Nanobody variants against a bacterial UPF0033 domain-containing protein

The target was a bacterial UPF0033 domain-containing protein.

Target sequence: MDIRAHVCPMTWVRVKLALERVDSGALLEVLLRGDEPLRNIPRSAAGEGHELVSSGPGHADGEHRLVLRKKR

Starting nanobody, numbered sequentially rather than by an antibody scheme: EVQLVESGGGLVQAGGSLRLSCAASGFTFKGQLMGWYRQAPGKQRVVVASIYSKEITGYSNSVKGRFTISRDNAKNTVYLQMNSLKPEDTAVYYCAKRPGGGVILFGPGNAYWGQGTQVTVSS

The predicted pose of the binder on its target:
Amino acid sequence: MDIRAHVCPMTWVRVKLALERVDSGALLEVLLRGDEPLRNIPRSAAGEGHELVSSGPGHADGEHRLVLRKKR
Amino acid sequence: EVQLVESGGGLVQAGGSLRLSCAASGFTFKGQLMGWYRQAPGKQRVVVASIYSKEITGYSNSVKGRFTISRDNAKNTVYLQMNSLKPEDTAVYYCAKRPGGGVILFGPGNAYWGQGTQVTVSS
Repeated sequence: MDIRAHVCPMTWVRVKLALERVDSGALLEVLLRGDEPLRNIPRSAAGEGHELVSSGPGHADGEHRLVLRKKR
Repeated sequence: EVQLVESGGGLVQAGGSLRLSCAASGFTFKGQLMGWYRQAPGKQRVVVASIYSKEITGYSNSVKGRFTISRDNAKNTVYLQMNSLKPEDTAVYYCAKRPGGGVILFGPGNAYWGQGTQVTVSS
């Protein structure tokens, strides 16, 4: 039986590590590309209690900017 | 290149006020998370305030209610209004692009800060 492993993108791990380095209630900016991290990062952040306070285009075509607020 | 130039520091008595300014250049300012660090003698640099927009701001507990961060996108300038100053607020204050380091998932991410401006609060 050949089963492809379904692994979440490692992009959340990078965001999670950055959130661990900031204070409760702090804002963290995330720049990303692609539909998968755009879907997964807000969902994963919400799942750990963080808030997505802004979502919009980044500096260049295909880039997206998120602003997260670290949970209390 | 990214340049951040702080001004407005000085000596002030406890209970007093100061307003810091930060002139920014070399990047698209509108829509950029900006903020202020401070570093007291012998301590690590810590984020005290951050701003994405007029409605989306963050403060450390030590300054909440006393400090107000603001921005003027037409002037590419960030401000920190510091009221009810205490001797514990004595530090070098640095303007920051992407305070907290941020994350750039398609490349390396860096926080940027200026040369700083000294704030000294006497008792």

All structures and binding outcomes here were predicted, and none was backed by experiment.

Round 1 tested L33F+G100I, and its predicted binding trailed that of the starting design. Binder L33, in CDR1, had rested against target L27, L28 and E29, while G100, in CDR3, had no consistent contact. The variant could not be placed reliably. Both substitutions added bulk, but their effects could not be separated.

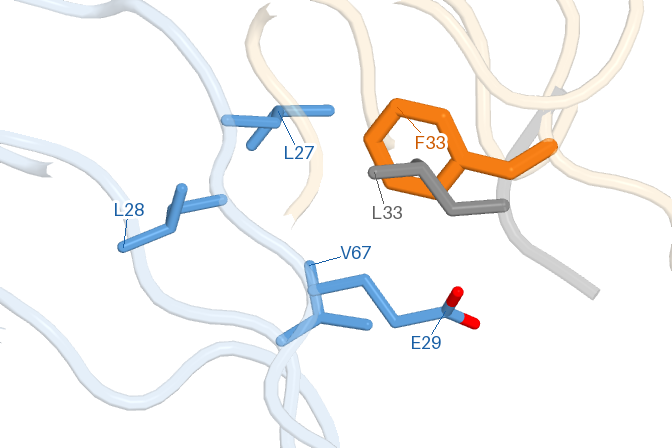
L33F beside target L27, L28, E29 and V67, with the old side chain in gray, the new one in orange and target residues in blue. The close-ups each come from a single predicted structure, whose polar contacts are dashed; the discussion ignores those that don't recur across predictions.

Round 2 tried I56L+I104V, which greatly weakened the modelled interaction. In the starting design, I56 in CDR2 had touched target L27 and V53, and I104 in CDR3 had lain against target L31, its backbone hydrogen-bonded to target R14. No dependable pose emerged, and the old contacts did not explain why such conservative substitutions cost so much.

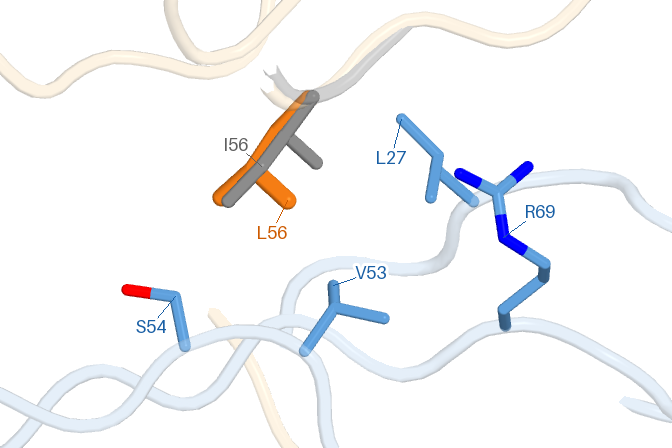
I56L, laid onto the earlier design's pose, with target L27, V53, S54 and R69.

With L105Y in round 3, binding was expected to be far poorer. Binder L105, in CDR3, had nestled among target T11, R14, V15, V30, L32 and I41, with backbone hydrogen bonds to R14 and L31. The variant's placement was uncertain, but a larger, hydroxyl-tipped ring plausibly fitted this mostly hydrophobic pocket badly.

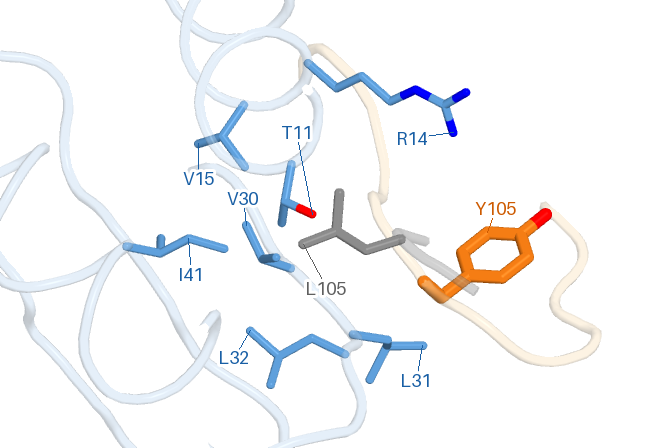
L105Y with target T11, R14, V15, V30, L31, L32 and I41.

Round 4 introduced G58A, whose predicted binding far surpassed that of the starting design. The CDR2 glycine had only grazed target L27 and R69, whereas alanine settled against A26 and L27 on a target strand. The added methyl probably filled a small gap, and it may also have steadied the backbone. G58A became the current lead.

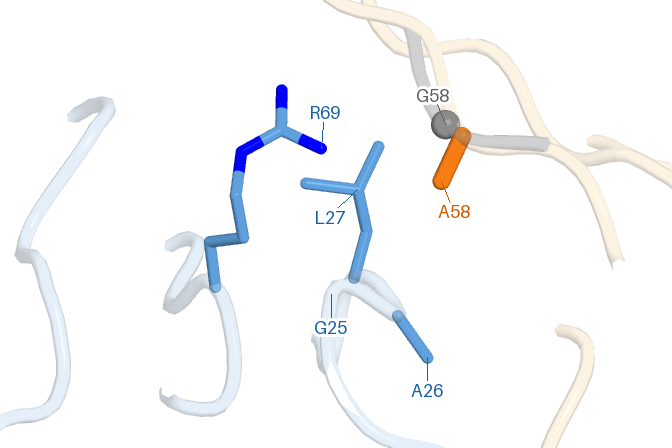
G58A with target G25, A26, L27 and R69.

In round 5, L105G weakened the computed interaction relative to the current lead. The leucine's pocket contacts disappeared, and in an altered pose the glycine merely brushed target V22, L27 and L28. Binder L33 and I104 lost their backbone hydrogen bonds to target E29 and R14, respectively, and binder F106 came off target L31. The leucine had apparently helped hold the loop in position.

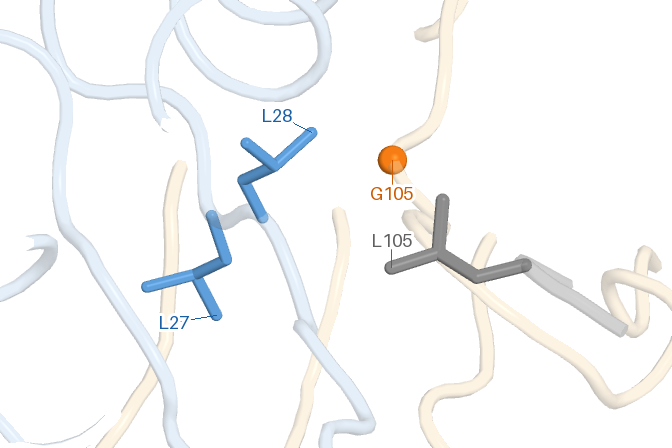
L105G, with the old binder laid onto the new pose, beside target L27 and L28.

With Y52S in round 6, much poorer binding was predicted. Binder Y52, in CDR2, had hydrogen-bonded to target S54 and leaned on S54 and V67. The serine variant gave no trustworthy pose. It kept a hydroxyl, but was presumably too short and polar to cover the surface under the ring.

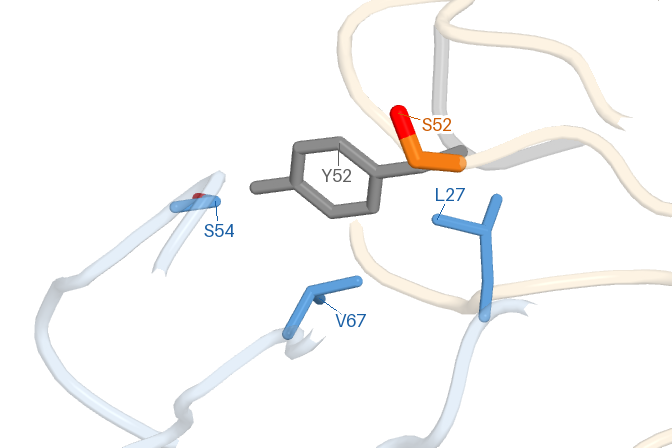
Y52S, laid onto the earlier design's pose, with target L27, S54 and V67.

Round 7 combined R98D+F106L, and modelled binding fell far behind that of the current lead. In CDR3, R98 had formed a salt bridge with target E29, and F106 had covered target L31, L32, R33 and E63. The new contacts could not be established. Aspartate would tend to repel E29 and leucine offers less surface than phenylalanine, so either could have contributed.

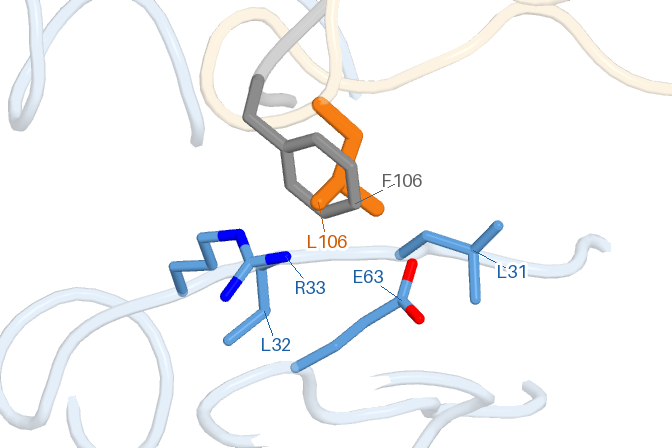
F106L with target L31, L32, R33 and E63.

Round 8 tested Q32Y, which weakened the predicted interaction. The CDR1 glutamine had hydrogen-bonded to target E29, while the tyrosine lay against target H59 instead. Binder framework residue K64 also came near target R72, another positive charge. The new ring contact seemed a poor exchange for the hydrogen bond.

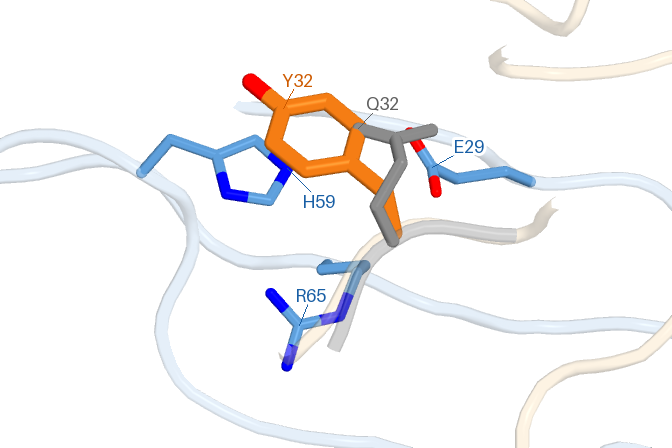
Q32Y with target E29, H59 and R65.

With L105K in round 9, binding was expected to be much poorer. No reliable arrangement of the complex was found. The likely difficulty was placing a charge where leucine had met target V15, V30, L32 and I41, next to the positively charged target R14.

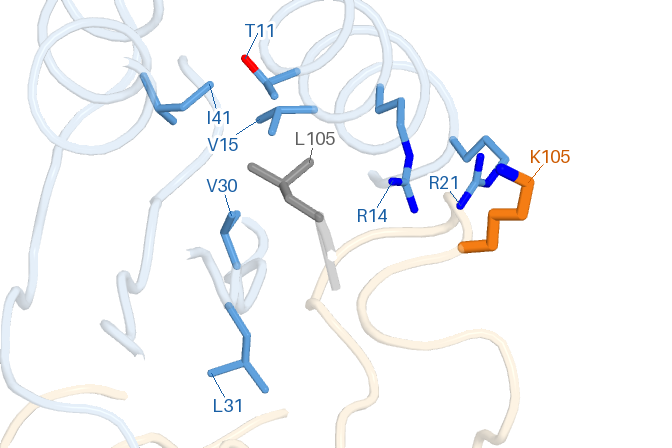
L105K, laid onto the earlier design's pose, with target T11, R14, V15, R21, V30, L31 and I41.

Round 10 tried Y52V, and its predicted binding resembled that of the current lead. Valine kept the contact with target V67 but gave up those with S54, and binder A58 lost touch with target A26. Read alongside Y52S, this suggested that hydrophobic contact mattered more here than the hydrogen bond. The substitution was not carried forward.

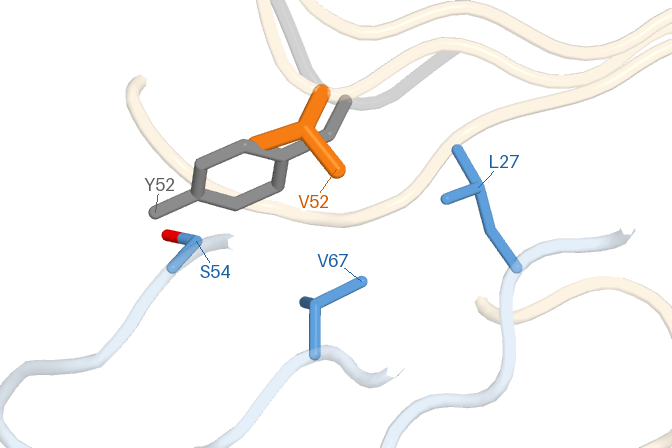
Y52V with target L27, S54 and V67.

In round 11, G31Q+F106A weakened the modelled interaction. Binder position 31, in CDR1, kept its backbone hydrogen bond to target R65, but A106 reached only target R33, leaving L31, L32 and E63. Binder L33 lost its contact with target L28 and its backbone bond to E29, binder L105 lost its backbone bond to target R14, and binder K64 approached target R72. Removing the ring was a plausible cause, though G31Q could not be excluded.

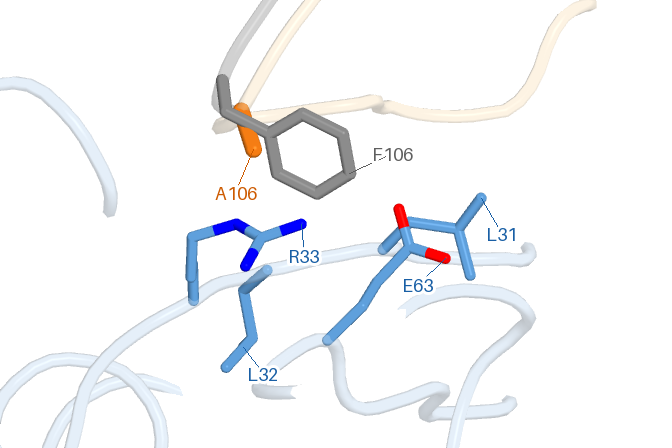
F106A with target L31, L32, R33 and E63.

With R98N in round 12, far poorer binding was predicted. Asparagine still touched target E29 but could not form the salt bridge, and the backbone hydrogen bond from binder L33 to E29 also disappeared. Neutral contact with this glutamate appeared to be no replacement for arginine's charged group.

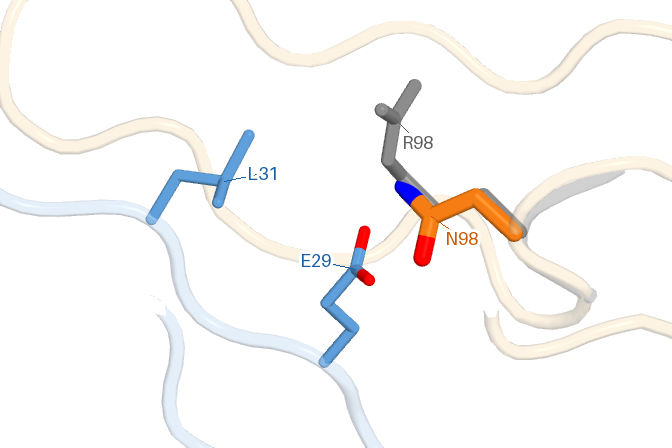
R98N with target E29 and L31.

Round 13 paired G100S+V103I, both in CDR3, and computed binding trailed the current lead by a wide margin. G100 had skimmed target R21 and V22, whereas serine hydrogen-bonded to the backbone of target L27. Binder position 103 kept its backbone pairing with target E29 and L31, but its packing moved from V15 and V30 to A18. Binder L105 lost target V15 and I41, and binder L33 lost its backbone bond to target E29. Either substitution may have unseated the loop.

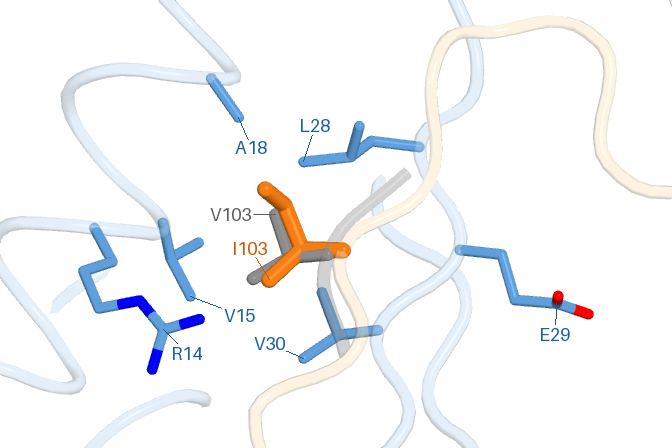
V103I with target R14, V15, A18, L28, E29 and V30.

Round 14 tested L105F+F106G, which strengthened the predicted interaction. F105 kept the backbone pairing with target L31 but, rather than filling the leucine's pocket, took over the surface F106 had covered: target L31, L32, R33 and E63. G106 made only glancing contact with target T11, R14 and L31. Binder V103 gained contact with target R14, while binder I104 and G107 lost their backbone bonds to it. Glycine may have freed room for the neighbouring ring, room that L105Y had lacked, though neither substitution was tested alone. Both joined G58A in the current lead.

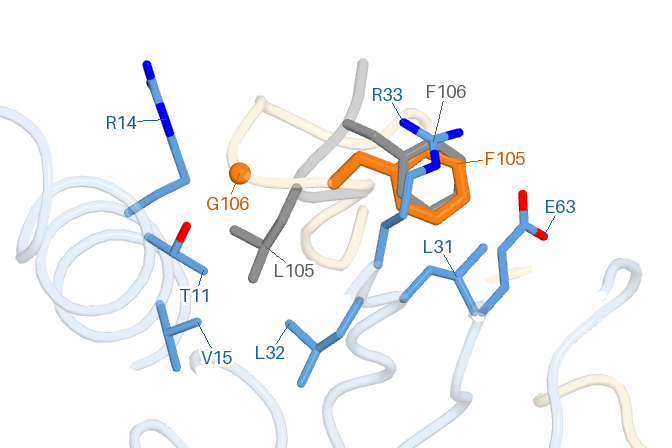
L105F+F106G with target T11, R14, V15, L31, L32, R33 and E63.

With R98K in round 15, binding was expected to be far poorer than that of the new lead. Arginine had still formed its salt bridge with target E29, and the lysine variant could not be positioned with confidence. Positive charge alone therefore seemed insufficient, perhaps because arginine's reach and hydrogen-bonding geometry also mattered.

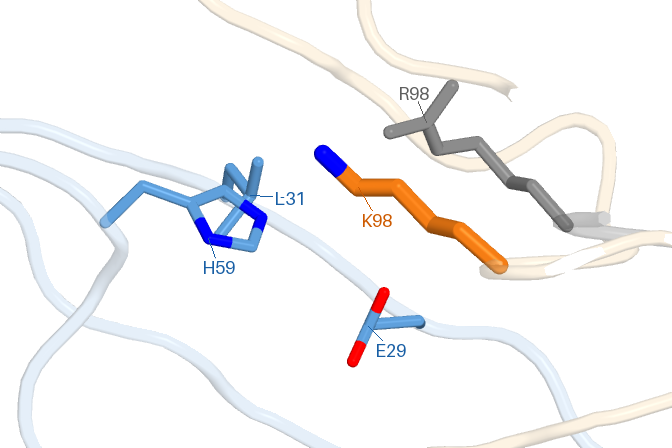
R98K with target E29, L31 and H59.

Round 16 introduced L33R, and predicted binding fell well short of the current lead. Binder L33 had sat against target L27, L28 and E29, with a backbone hydrogen bond to E29. The variant yielded no dependable pose. Despite the nearby glutamate, a long charged side chain probably suited this leucine-lined surface poorly.

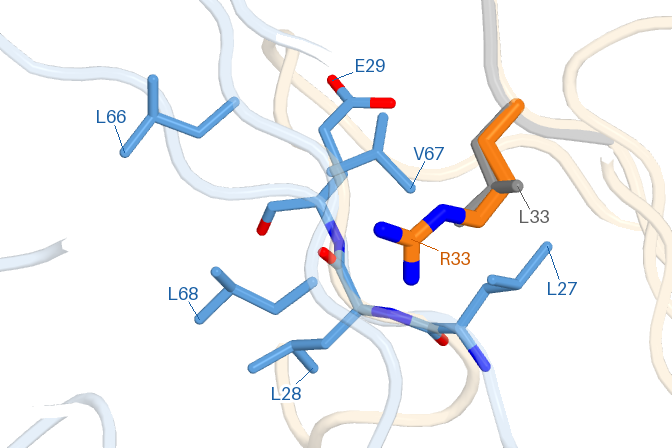
L33R, laid onto the earlier design's pose, with target L27, L28, E29, L66, V67 and L68.

The best design of the series was G58A+L105F+F106G. Its predicted binding was far better than that of the start, and its interface was modelled with moderate confidence.

Final sequence: EVQLVESGGGLVQAGGSLRLSCAASGFTFKGQLMGWYRQAPGKQRVVVASIYSKEITAYSNSVKGRFTISRDNAKNTVYLQMNSLKPEDTAVYYCAKRPGGGVIFGGPGNAYWGQGTQVTVSS

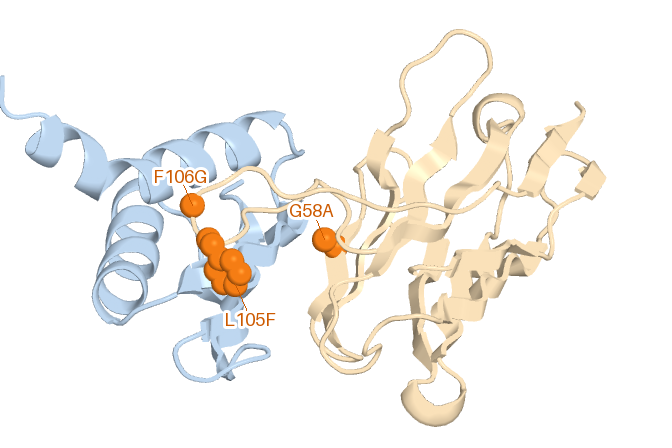
The whole final complex, with the target in pale blue, the binder in pale orange and the side chains that differ from the start as orange spheres.

Overall, the predictions favored a binder that followed the target strand from A26 to R33. Target E29 appeared central, taking a salt bridge from binder R98 and hydrogen bonds from Q32 and the backbone of L33. In CDR3, V103 and residue 105 paired their backbones with this strand. The favored hydrophobic side chains on the binder were leucine at 33, alanine rather than glycine at 58, and tyrosine or valine at 52 against target V67. A phenylalanine over target L31, L32, R33 and E63 was also favored, best supplied from position 105 with glycine at 106.

The predictions argued against replacing binder R98, even with lysine, and against serine at 52, tyrosine at 32 and arginine at 33. Lysine, glycine and tyrosine at 105 were disfavored while F106 was present. Binder I56, V103 and I104 were changed only in paired substitutions, but those variants fared so poorly that even conservative swaps there called for caution.